# Shaping a minibinder against a QdtA cupin protein

The target was the sugar 3,4-ketoisomerase QdtA cupin domain-containing protein from Bacteria candidate phyla.

Target sequence: MEWHAHRFHEDARRRGFYDIIPGLPGEMNFSHMPTGVICGLHMHKQHTDYFSVAKGSILMRLIYEDGHPEEKFVVSEYTRQTIIIPPGVWHGYKALEPTVLIFYINQKFDITDELRRSTQPEDWTMEIK

Starting minibinder: NKGYTEEELSALRQIAAAEGQPGVTPEDMIKGYDAHIAKFPPDSEFAKFLKDLREAQVKLLKAAQQ

Every structure here was predicted, and the binding outcomes were computed from those models rather than measured.

## The binder's first and third helices

The first variant, F49Y in the binder's third helix, was predicted to be deleterious relative to the starting design. F49 had rested against the target's L59 and M126, but with tyrosine the binder could not be placed with confidence. The added hydroxyl may have been too much bulk or polarity beside two hydrophobic side chains.

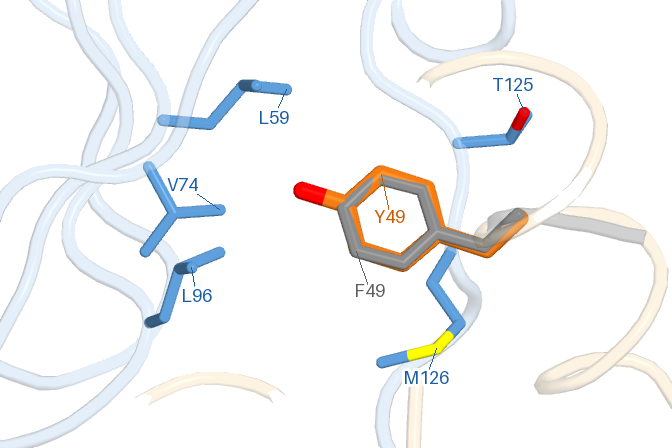
F49Y laid onto the earlier design's pose near target L59, V74, L96 and M126, with the old side chain gray, the new one orange and target residues blue. In every panel, a dashed line is a polar contact in that particular model; the text goes by what most predictions agree on, which may be fewer bonds.

A16V, in the first helix, was also predicted to be deleterious. A16 had nestled against the target strand at V74, V75 and S76 and made a backbone hydrogen bond to target T79. Valine left no reliable pose, perhaps because its branched side chain prevented such a close approach.

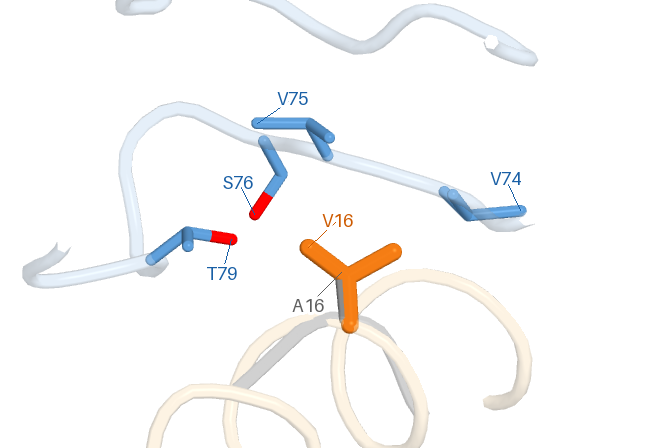
A16V overlaid on the earlier pose, with target V74, V75, S76 and T79.

The prediction for E45H, in the third helix, was deleterious. E45 had only grazed the target's M126, yet histidine made the binder's placement uncertain. So light a contact did not explain the result.

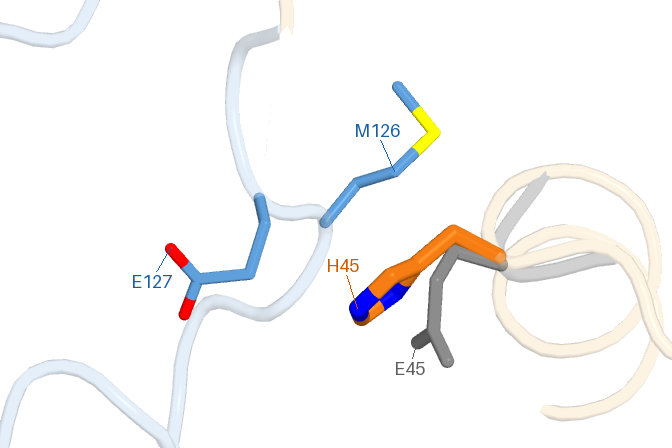
E45H overlaid on the earlier pose, beside target M126 and E127.

## Around the binder's first helix and its flanking loops

Q21K, in the loop after the first helix, was predicted to be deleterious. Q21 had brushed the target's R80 and Q81, and the lysine variant had no dependable pose. A positive charge near the target's arginine may have been unfavorable.

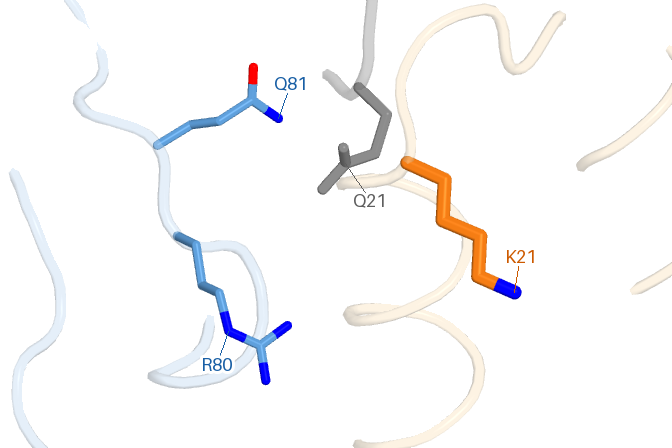
Q21K with target R80 and Q81.

Next door in the loop, G20Q came out as deleterious in the prediction. G20 had formed a backbone hydrogen bond with the target's Q81, whereas glutamine gave no clear binding arrangement. Glycine allows backbone shapes that other residues adopt poorly, and the loop may have needed that freedom.

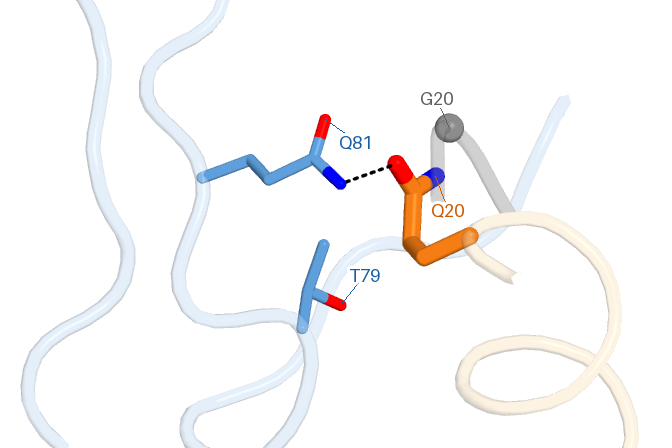
G20Q with target T79 and Q81.

Back in the first helix, A16M was predicted to be deleterious. Alanine's fit against target V74, V75 and S76 gave way to an uncertain pose. Since flexible methionine and branched valine both fared poorly, lack of room was the simplest inference.

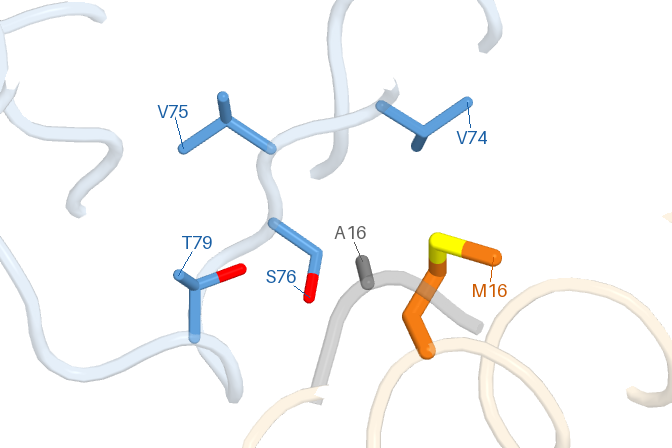
A16M with target V74, V75, S76 and T79.

At the binder's N terminus, N1W had a deleterious predicted effect. N1 had no stable contact with the target, and the tryptophan variant could not be positioned reliably, so the contacts offered no explanation. The starting design remained the running best.

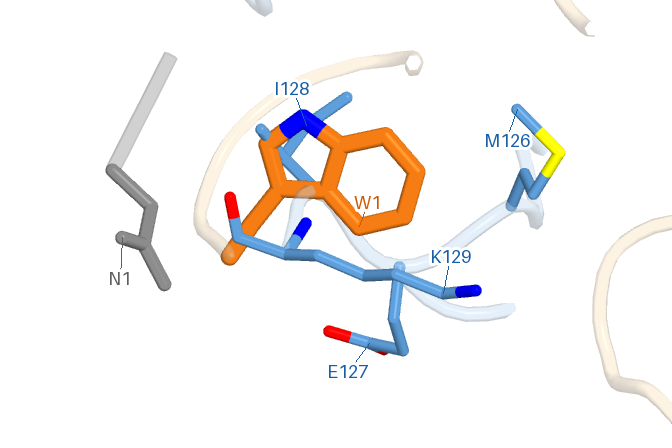
N1W overlaid on the earlier pose, with target M126, E127, I128 and K129.

## The third helix beside the target's M126 loop

F49L was predicted to be strongly beneficial. Where phenylalanine had packed against the target's L59 and M126, leucine touched them only lightly. Contacts also changed elsewhere: binder A17 settled against target Y78, binder Q21 hydrogen-bonded to the backbone of target T79, and binder E19 replaced G20 in making a backbone hydrogen bond to target Q81.

A smaller side chain that was still hydrophobic may have let the whole binder seat better, which would also fit the result with the larger tyrosine. Less contact at one position can accompany a better interface overall. F49L was carried forward in the new running best.

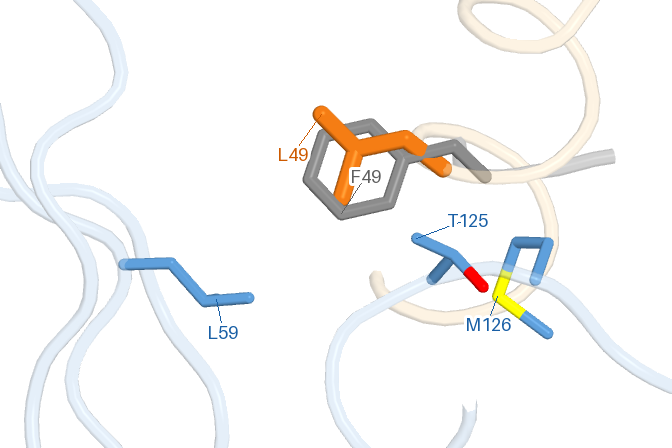
F49L with target L59, T125 and M126.

On that background, K51W in the third helix was predicted to be strongly deleterious. K51 had made no consistent target contact, yet tryptophan left the complex without a trustworthy pose. The contacts did not account for this, though exchanging a charged residue for a large aromatic one can affect the binder itself.

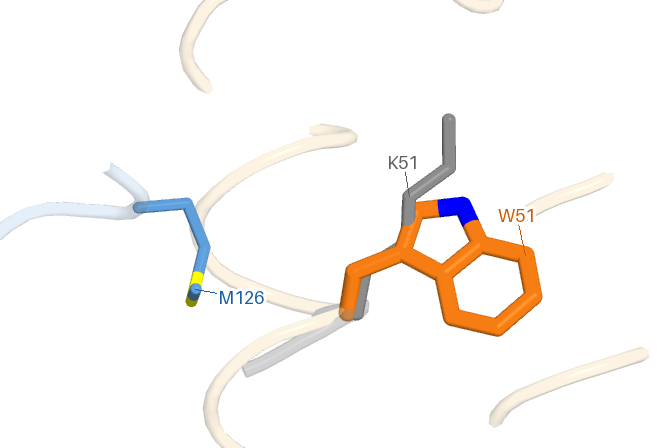
K51W overlaid on the earlier pose, with target M126.

K48Y, a turn earlier in the helix, also drew a strongly deleterious prediction. K48 had lain against the target's M126, and with tyrosine the binder's position became unclear. Lysine's flexible hydrocarbon stem may have fitted along the methionine in a way that a rigid ring could not.

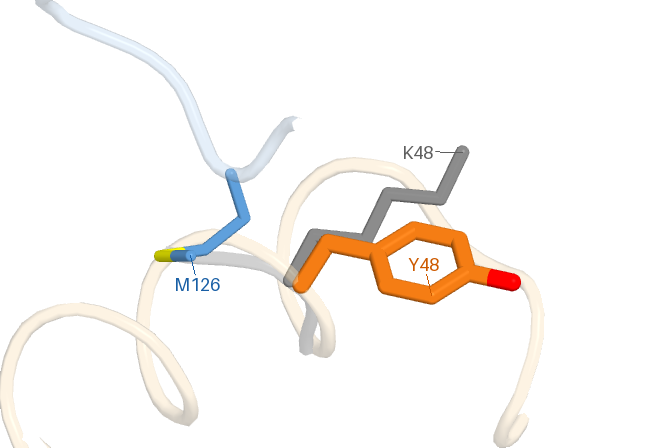
K48Y overlaid on the earlier pose, next to target M126.

E45Q was predicted to be strongly deleterious. In the running best, E45 only skimmed the target's T125, and the glutamine variant yielded no convincing pose. Both histidine and glutamine removed a negative charge here, so that charge may have mattered, although no contact showed why.

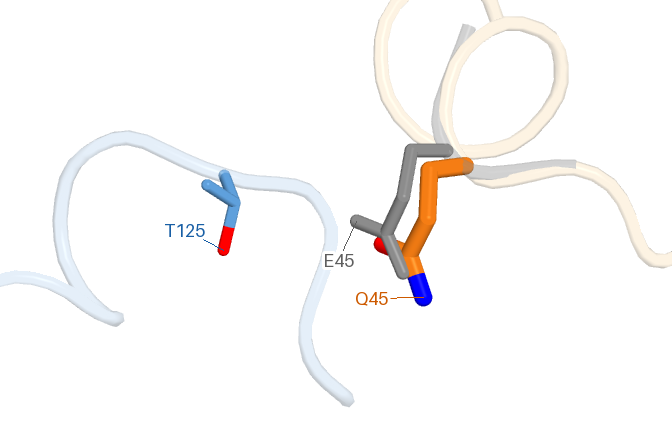
E45Q overlaid on the earlier pose, near target T125.

## Along the target's backbone from E70 to Q81

A56N, in the third helix, was predicted to be beneficial. Alanine had simply packed against the target's K72. Asparagine kept that contact, added packing against target E71 and hydrogen-bonded to the backbone of target E70 and K72. Elsewhere, binder L12 picked up contact with target V74.

An asparagine amide can both donate and accept hydrogen bonds, which probably suited the backbone groups available where this target strand begins. A56N joined F49L in the running best.

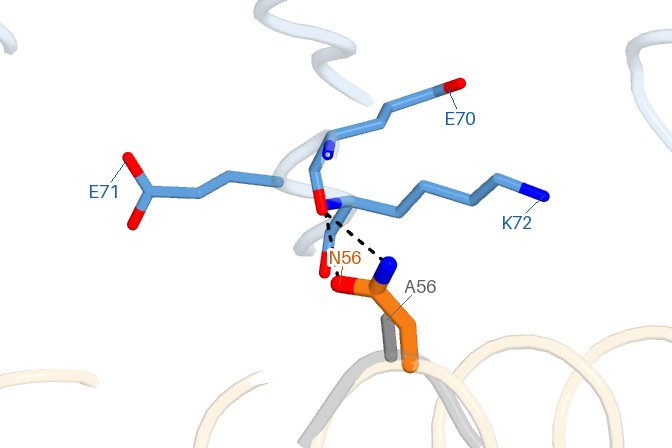
A56N with target E70, E71 and K72.

The loop mutation Q21Y was predicted to be deleterious. Q21's hydrogen bond to the backbone of target T79 was replaced by tyrosine packing against target R80 and Q81, while binder G20 regained its backbone hydrogen bond to Q81. The new contacts apparently did not make up for the loss. Together with Q21K, this suggested that the position favored glutamine's neutral amide.

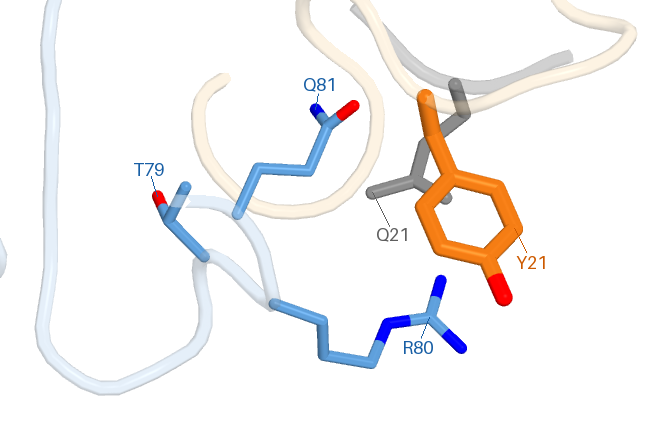
Q21Y with target T79, R80 and Q81.

For N56Q, the predicted effect was strongly deleterious. N56 had bonded to the backbone of target E70 and K72, but with glutamine no reliable pose emerged. The two residues carry the same amide and differ by one methylene, so reach probably mattered: alanine offered no side-chain hydrogen bonds, and glutamine may have overshot its partners.

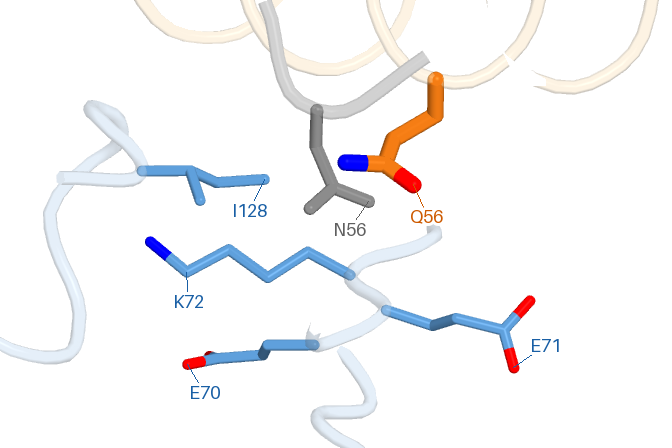
N56Q with target E70, E71, K72 and I128.

## The binder's N terminus and the target's Y78

N1S was predicted to be neutral. Serine made a hydrogen bond to the backbone of target T35, where asparagine had lacked a steady partner. A bond from a mobile chain end may have gained too little to offset the cost of holding it still. The mutation was not kept.

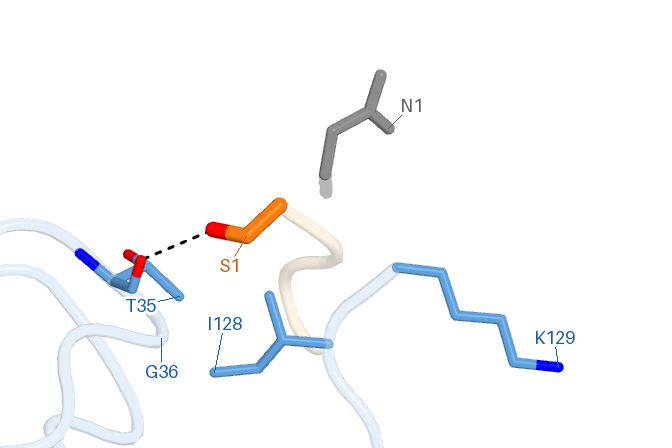
N1S with target T35, G36, I128 and K129.

A17K, in the first helix, was likewise neutral in the prediction. Lysine leaned on the target's Y78 as alanine had, while binder A16 lost its contact with target V74. Position 17 seemed to have more room than position 16, but the longer side chain brought no advantage, and the running best kept alanine.

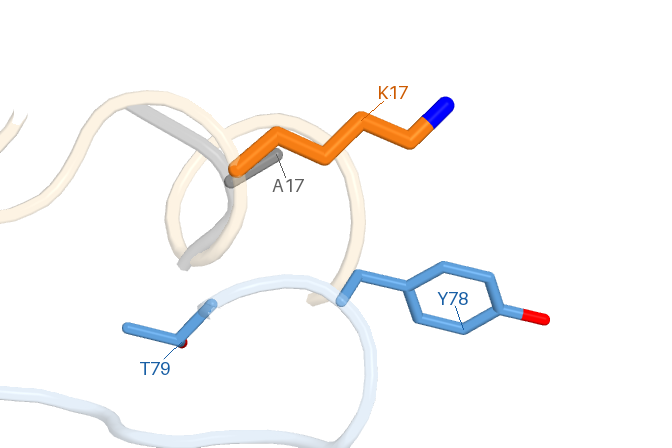
A17K with target Y78 and T79.

## The target's side chains from P69 to F73

L60K, late in the third helix, was predicted to be strongly deleterious. L60 had packed against the target's P69 and E71, and the lysine variant could not be placed with any certainty. Although a nearby glutamate might seem to invite a positive charge, leucine was probably using the nonpolar surfaces of the proline ring and the glutamate's stem.

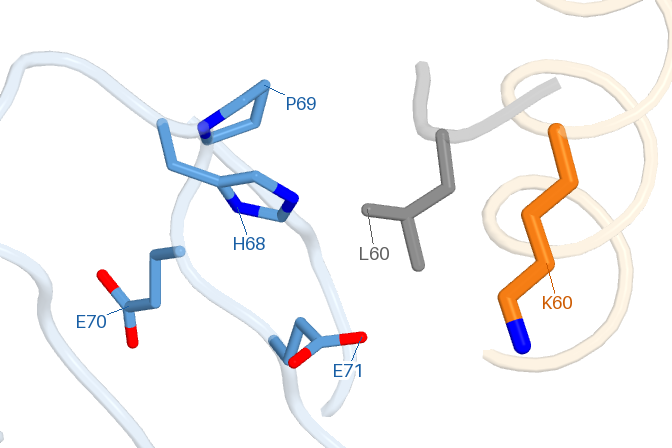
L60K with target H68, P69, E70 and E71.

L60R received a strongly deleterious prediction as well. Leucine's contacts with target P69 and E71 again gave way to an unresolved pose. Seeing this with both positive residues supported the inference that compact hydrophobic packing mattered more here than a possible salt bridge.

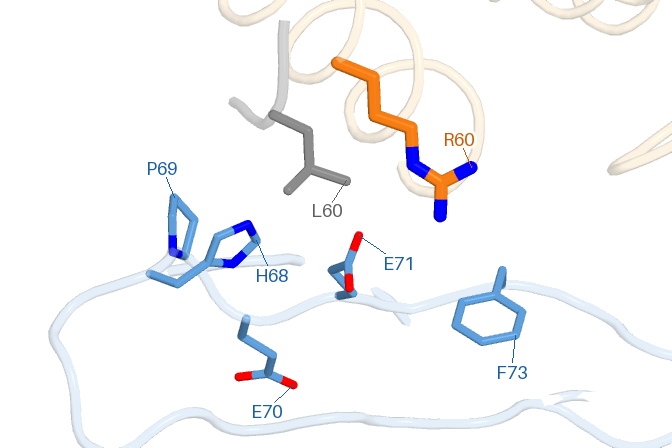
L60R with target H68, P69, E70, E71 and F73.

E19Q, in the loop after the first helix, was predicted to be beneficial. Like glutamate, glutamine lay against the target's F73 and made a backbone hydrogen bond to target Q81, while binder A16 lost contact with target V74. The contacts alone did not explain the gain, but a neutral amide may have been easier than a carboxylate to shield from water beside an aromatic ring. E19Q was kept.

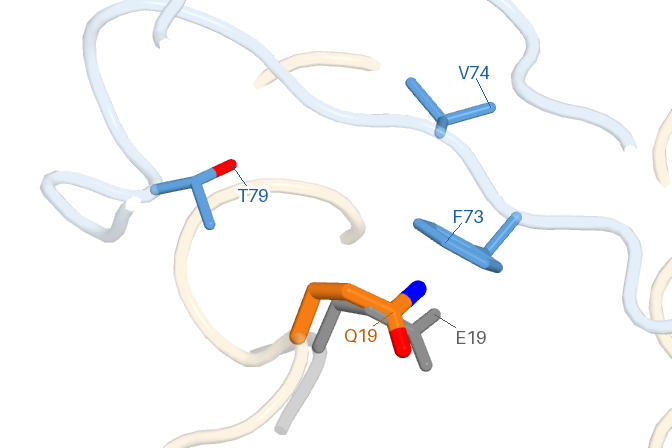
E19Q with target F73, V74 and T79.

## The interface as a whole

The best design overall combined F49L, A56N and E19Q. It had a confidently modelled interface, and together the mutations were predicted to be strongly beneficial relative to the start.

Final minibinder: NKGYTEEELSALRQIAAAQGQPGVTPEDMIKGYDAHIAKFPPDSEFAKLLKDLRENQVKLLKAAQQ

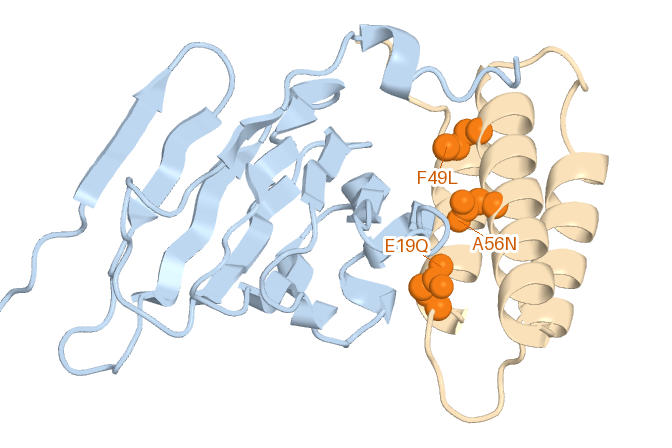
The final complex, with the target pale blue, the binder pale orange and the side chains changed by E19Q, F49L and A56N as orange spheres.

Along the binder's first helix, the predictions favored a small alanine at position 16, close to target S76 and T79, while position 17 accepted alanine or lysine against target Y78. Binder Y4, L9, L12 and R13 contacted a surface formed by target V74, Y78, L96 and E97, but were never varied. In the following loop, the preferred pattern was a neutral glutamine at 19 against target F73, glycine at 20, and glutamine at 21 reaching the backbone of target T79.

On the third helix, the predictions favored leucine over an aromatic ring at 49 beside target M126, asparagine at 56 to pair with the backbone of target E70 and K72, and leucine at 60 against target P69 and E71. Binder D52 formed a salt bridge with target K72, and binder L53, E55 and A63 added packing, though no alternatives to these four were tried.

The predictions argued against extra bulk at binder positions 16 and 20, lysine or tyrosine at 21, a longer amide at 56, positive charge at 60, large aromatics at 1, 48 and 51, and replacing glutamate at 45. Overall, they favored modest hydrophobic side chains on this target's nonpolar patches and neutral amides of just the length needed to meet its backbone.